The target was a Streptomyces polymorphic toxin type 24 domain-containing protein.

Target sequence: MPWCGIDLSSATPHSGRFPNSAKPNEVLVRGKHDGSVTAYAVYDDQGLPIKRVDVDPDSKPHGGVPAPHVLETTRNVNPKTGQTFLTWKKMPRPARPDELPQ

Starting nanobody, numbered sequentially along the chain: QVQLQESGGGLVQAGGSLRLSCAASGHTSSIKLMGWFRQAPGKEREFVGAISFHFDTTSYADSVKDRFTISRDNAKNTVYLEMNNLKPEDTAVYYCAAANRLSIKIRDESIYAYWGQGTQVTVSS

In silico complex, binder last:
């Protein structure tokens, strides 16, 4: 749903730090003890992280950018081997409305 | 496509106990969160407590913490609100509500798509 916020109902609950790899195409979601969502992480078709979205406005700023914000990777492919590797962008960005749950 | 039916309301003396039930029917597998709200005469509806099926957690408004307990019976698609040590201030219509999406605002009634009709709880002094 491109103009509605993200639907995380199929995302897998996760506690603690989001892992550096997961199942292909996985979305992991973290919540507070009260059941509200605080963050989620999206993984590509090779199980590498695409982004982490901190959705709770009360989360700490990251790099001076207040939540809700997004930490993203850049995917690169070694042209000789075809192996994918990633680099995290230095600065987060504000989350877009379509990246936020209700 | 989800219907909620509260039951168990009534008249009780201060210090007493009641258990409310919220039976869900229809497309119940879509429910991620169930909440209890209440509305006293002349007041806005307020959050009482919620149970998250997704994170397997419960939470409560400060005014009812340690007196009220939310539990579920998966076999019956039913959530309960056990109310102990009731006070006249607990007098209200109690509503059960359900959400089919995860949210950052579980205390906000706007995230709940389905609502019961309410059940009256009256606590006499």

All structures and binding effects described here were predicted by computation, not measured.

## Trial 1

Carrying L102S+I104L, the binder was predicted to attach far less firmly than the starting design, which remained the template (the best design so far). In CDR3, Leu102 had packed on target Leu8, Ser9, Val29 and Val37, and Ile104 on target Val37 and Val55. The variant had no reliable pose. Serine probably gave up hydrophobic packing, though either swap could have been responsible.

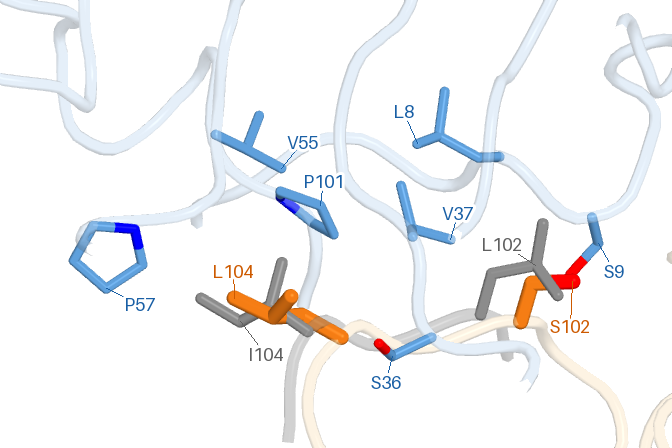
L102S+I104L near target Leu8, Val37 and Val55, with old side chains gray, new ones orange and target residues blue. In every panel, a dashed line is a polar contact in that particular model; the text counts only contacts that most of the models share.

## Trial 2

I'd call F55M a heavy predicted loss. Phe55, in CDR2, had rested against target Pro13, Val29, Arg30, Gly31, Gly35 and Val37, whereas the methionine variant could not be placed confidently. Glycines leave backbone exposed, which may suit a flat ring better than a flexible chain.

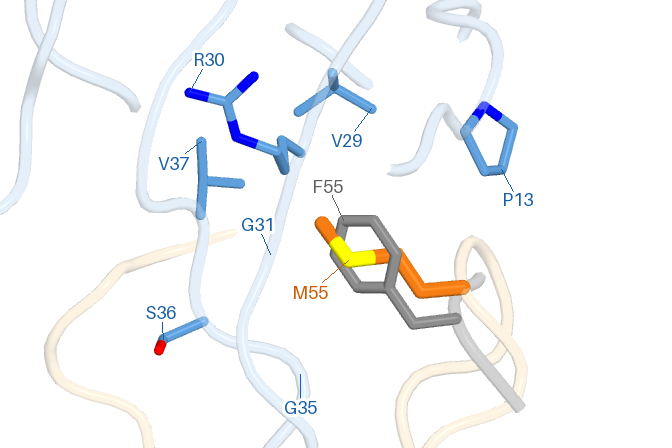
F55M with target Pro13, Val29 and Gly31.

## Trial 3

After K32S+S52N, the binder was expected to bind more loosely. Its CDR1 Lys32 had packed on target Ser9, while CDR2 Ser52 grazed target Gly35. With no dependable model, lost reach at 32 could not be separated from crowding at 52.

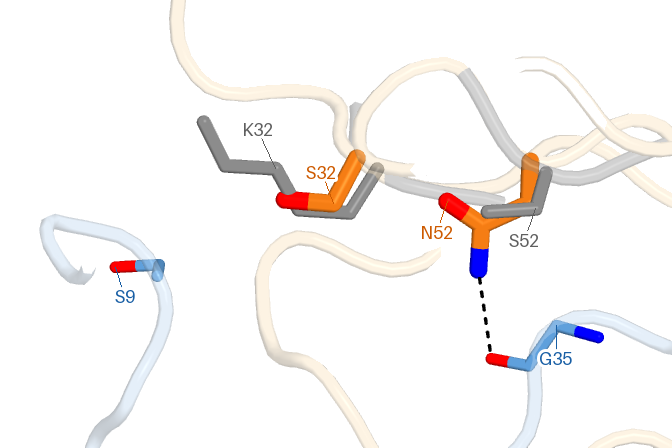
K32S+S52N with target Ser9 and Gly35.

## Trial 4

For T57V, the predicted call was enhanced binding. In CDR2, Thr57 had packed on target His33 and hydrogen-bonded to the backbone of His33 and Gly35. Valine, similar in shape but lacking the hydroxyl, packed on His33 and Asp34. Those hydrogen bonds were apparently dispensable, perhaps because they barely repaid the cost of shedding water. T57V entered the template.

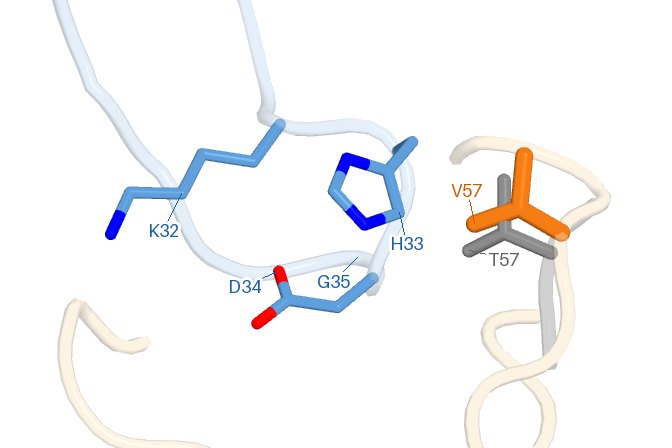
T57V with target His33, Asp34 and Gly35.

## Trial 5

With F55W+I106Y, the modelled binder appeared to hold on far less tightly. Both swaps added bulk, at Phe55's site around target Val29 and where CDR3 Ile106 met target Asp34 and Ser36. No trustworthy pose emerged, and either ring might have been too large.

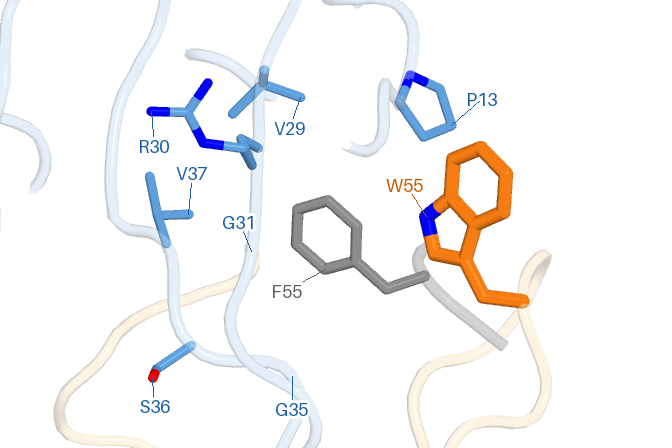
F55W laid onto the earlier pose, with target Pro13, Val29 and Val37.

## Trial 6

The predicted interface for I106Y alone was far worse than the template's. Ile106's packing on target Asp34 and Ser36 gave way to an uncertain placement, suggesting little room for a ring. This swap could account for the previous loss, leaving tryptophan's effect unknown.

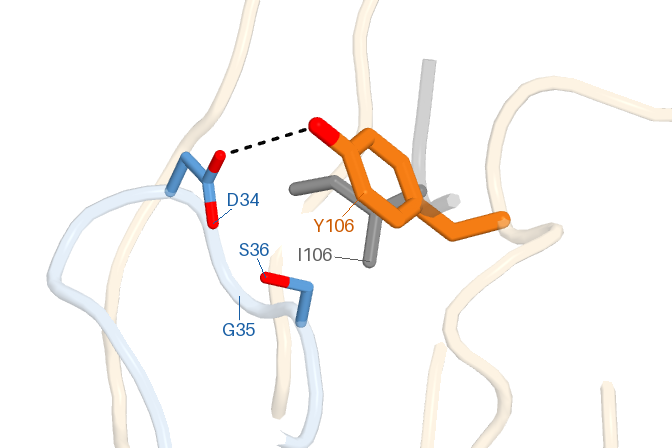
I106Y with target Asp34, Gly35 and Ser36.

## Trial 7

Carrying S52I+V57Y, the binder was expected to attach much less firmly. Both swaps enlarged CDR2 side chains facing the target's His33 to Gly35 loop. Crowding was plausible, but the model was too uncertain to locate it.

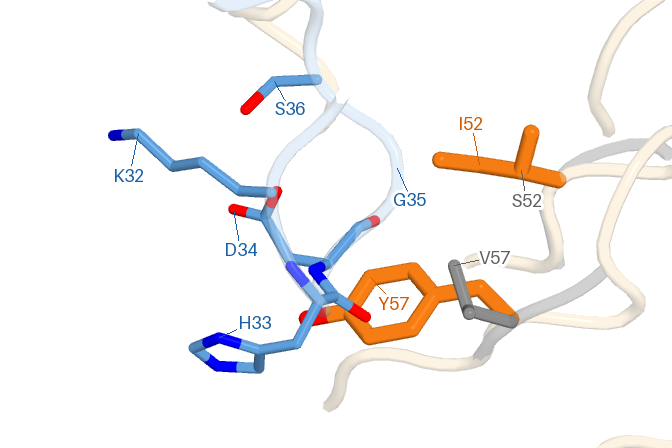
S52I+V57Y laid onto the earlier pose, with target His33, Asp34 and Gly35.

## Trial 8

I'd call I106R a large predicted setback. Arginine might have paired with target Asp34, which Ile106 had packed on, yet no convincing complex formed in the model. As with tyrosine, size probably mattered more than any new polar interaction.

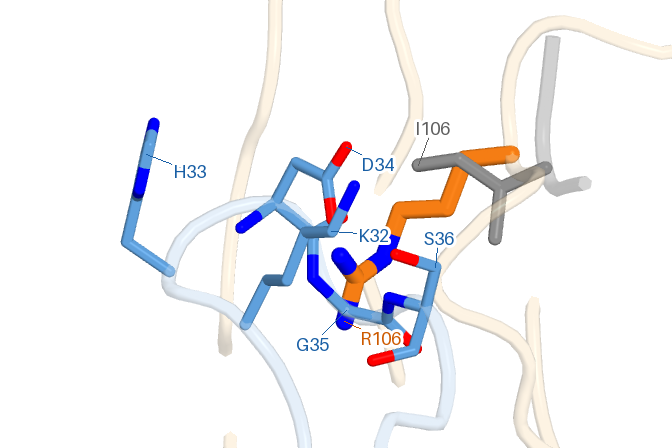
I106R laid onto the earlier pose, with target Asp34 and Ser36.

## Trial 9

After F55Y, the binder was predicted to bind far more loosely, and its position became uncertain. Tyrosine only added a hydroxyl to Phe55's ring. The site around target Val29, Gly31 and Val37 seemingly lacked either space or a hydrogen-bonding partner for it.

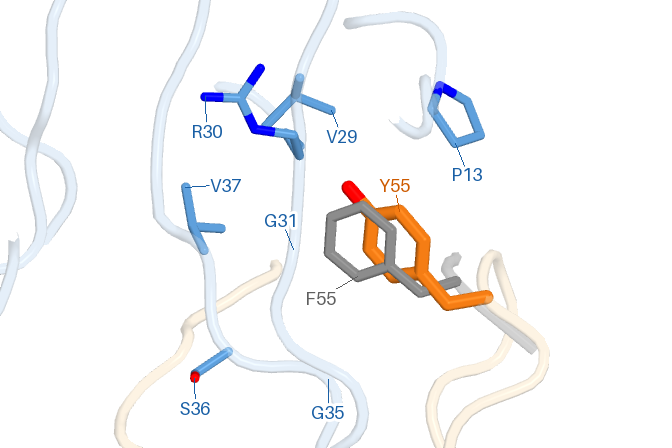
F55Y laid onto the earlier pose, with target Val29, Gly31 and Val37.

## Trial 10

For H54L+I104Y, the predicted call was reduced binding. In CDR2, Leu54 kept histidine's packing on target Pro13 but lost its hydrogen bond to the Ala11 backbone. Tyr104 lay on target Asp56 and Pro57 instead of Val55. Binder Arg101 also lost its packing on target Asp7, and binder Ser103 its hydrogen bond to target Gln102. The larger ring may have displaced CDR3, although neither swap was tested alone.

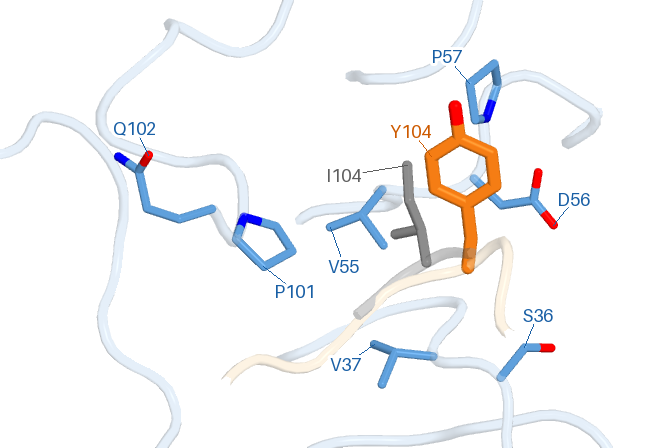
I104Y with target Val55, Asp56 and Pro57.

## Trial 11

With S52R+V57P, the binder appeared far weaker in the prediction, with no credible pose. Arginine could have crowded target Gly35, which Ser52 had just brushed. Alternatively, proline could have distorted the backbone where Val57 met target His33 and Asp34.

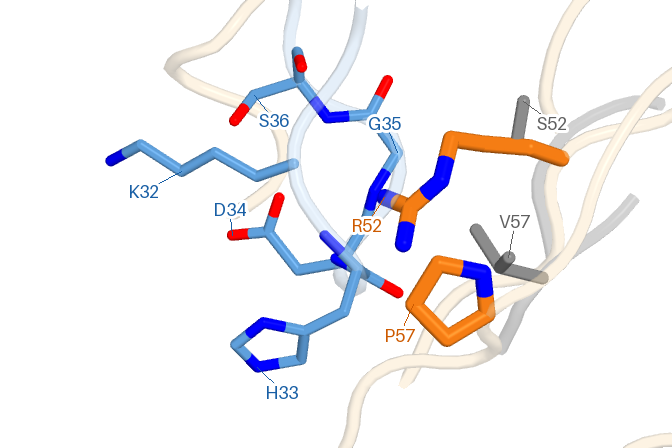
S52R+V57P laid onto the earlier pose, with target His33, Asp34 and Gly35.

## Trial 12

The modelled interface for R101Y was worse than the template's. In CDR3, Arg101 had packed on target Asp7, its salt-bridge partner in the starting design. Tyrosine left Asp7 and only skimmed target Gln102, suggesting that a long, positive side chain suited this acidic spot.

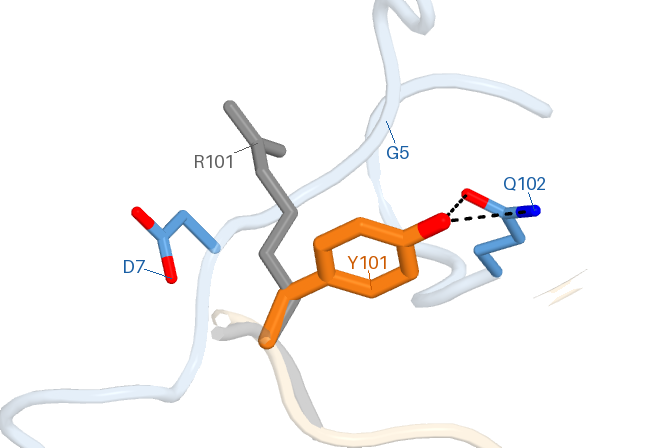
R101Y with target Asp7 and Gln102.

## Trial 13

Carrying F55V, the binder was predicted to attach far less firmly and could not be positioned reliably. Valine was hydrophobic but probably too short to cover target Pro13, Val29 and Val37 as Phe55 had.

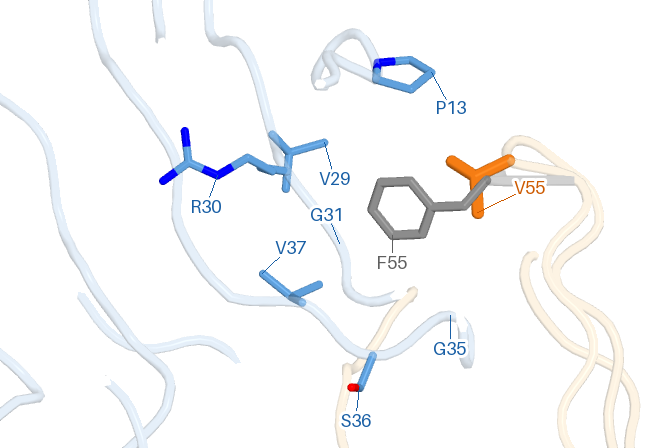
F55V laid onto the earlier pose, with target Pro13, Val29 and Val37.

## Trial 14

I'd call S52Y a severe predicted loss, again without a dependable pose. Ser52's light contact with target Gly35 evidently did not signal spare room. Crowding here would also fit the earlier paired trials with asparagine, isoleucine and arginine.

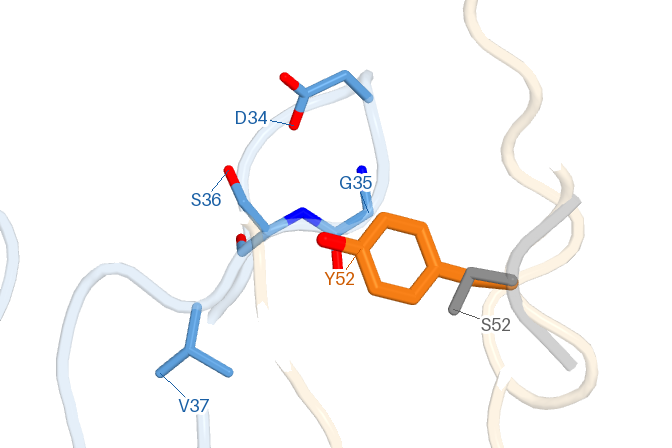
S52Y laid onto the earlier pose, with target Gly35 and Ser36.

## Trial 15

After H54F+I104T, the binder was predicted to bind more tightly. His54 had touched target Pro13 and hydrogen-bonded to Ala11. Phe54 gave up that bond but spread across Ala11, Thr12, Pro13 and Val29, further than leucine had reached. Thr104 kept isoleucine's contact with target Val55. Meanwhile, binder Val57 lost its packing on target Asp34, and binder Leu102 its packing on target Val29. Broader aromatic contact was a plausible cause of the gain, though not an isolated one. Both swaps joined the template.

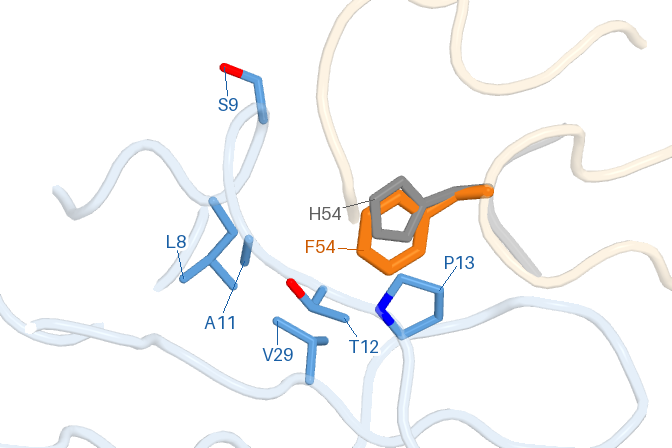
H54F with target Ala11, Thr12, Pro13 and Val29.

## Trial 16

For I106V+D108S, the predicted call was improved binding. Val106 kept isoleucine's packing on target Asp34 and Ser36 and added Gly35. The backbones of Val106 and Thr104 both gained hydrogen bonds to Ser36, while binder Ser59 lost one to Asp34. A shorter side chain may have let CDR3 settle closer. Neither Asp108 nor Ser108 touched the target steadily, but removing that charge could have helped indirectly. Both swaps were carried forward.

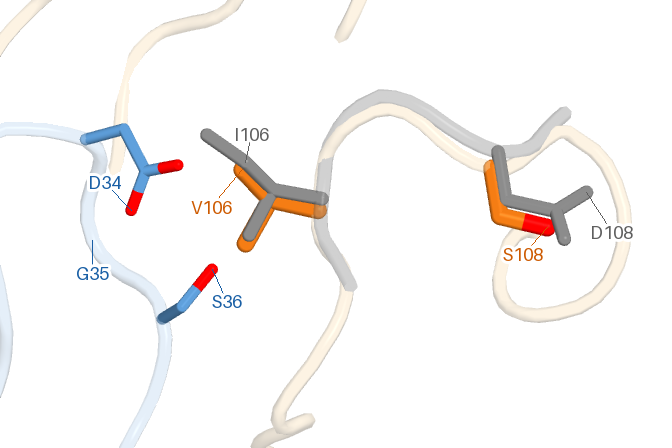
I106V+D108S with target Asp34, Gly35 and Ser36.

## Trial 17

With F55Q+T58S, the modelled binder appeared to bind much less tightly, and its placement was unreliable. In CDR2, Thr58 had only grazed target His33. Replacing Phe55's ring with polar glutamine was the likelier cause, given the other swaps there.

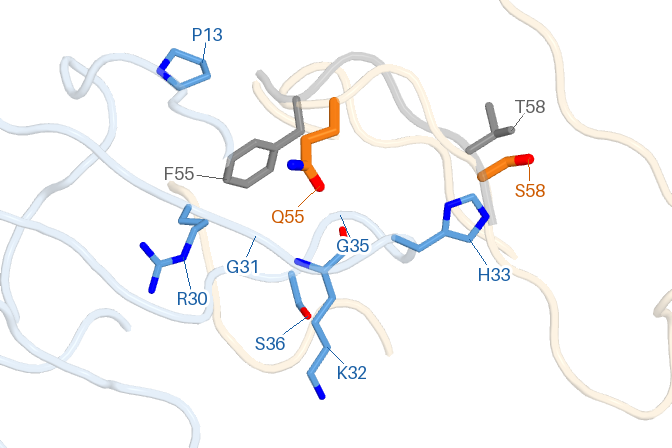
F55Q+T58S with target Pro13, Gly31 and His33.

## Trial 18

The predicted interface for K105R+S110G was about equal to the template's. In CDR3, Arg105 brushed target Ser36 and Gln102 as lysine had. Gly110 lost serine's backbone hydrogen bond to Gln102 and barely reached that residue. These contacts seemed peripheral, and neither swap was kept.

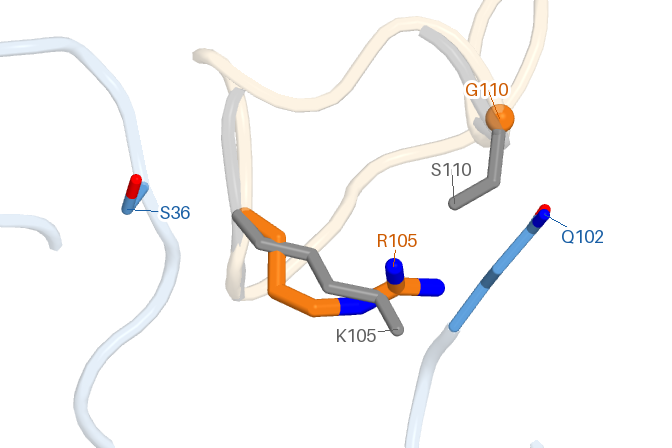
K105R+S110G with target Ser36 and Gln102.

## What the predictions favored

The best design came from trial 16 and carried H54F+T57V+I104T+I106V+D108S. It had a confidently modelled interface and was predicted to bind far better than the start.

Final sequence: QVQLQESGGGLVQAGGSLRLSCAASGHTSSIKLMGWFRQAPGKEREFVGAISFFFDVTSYADSVKDRFTISRDNAKNTVYLEMNNLKPEDTAVYYCAAANRLSTKVRSESIYAYWGQGTQVTVSS

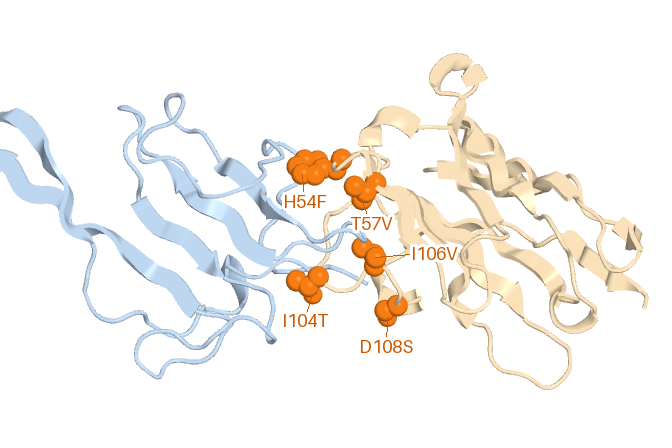
The final complex, with the target pale blue, the binder pale orange and changed side chains as orange spheres.

The predictions favored phenylalanine at binder position 55, against target Pro13, Val29, Gly31 and Val37; every variant that replaced it fared far worse. The best design set Phe54 alongside it, covering target Ala11 to Pro13. In CDR3, it retained positive Arg101 against target Asp7 and hydrophobic Leu102 against target Leu8 and Val37. Ser103, Thr104 and Val106 anchored that loop through backbone hydrogen bonds to target Ser36, Val37 and Gln102.

Around the target's His33 to Ser36 loop, the models preferred compact binder side chains: serine at 52 and valine at 57 and 106. Threonine at 104 sufficed against target Val55, although its own contribution was never isolated. Overall, the predictions argued against altering Phe55, removing Arg101's charge, or putting long or bulky side chains at 52 and 106.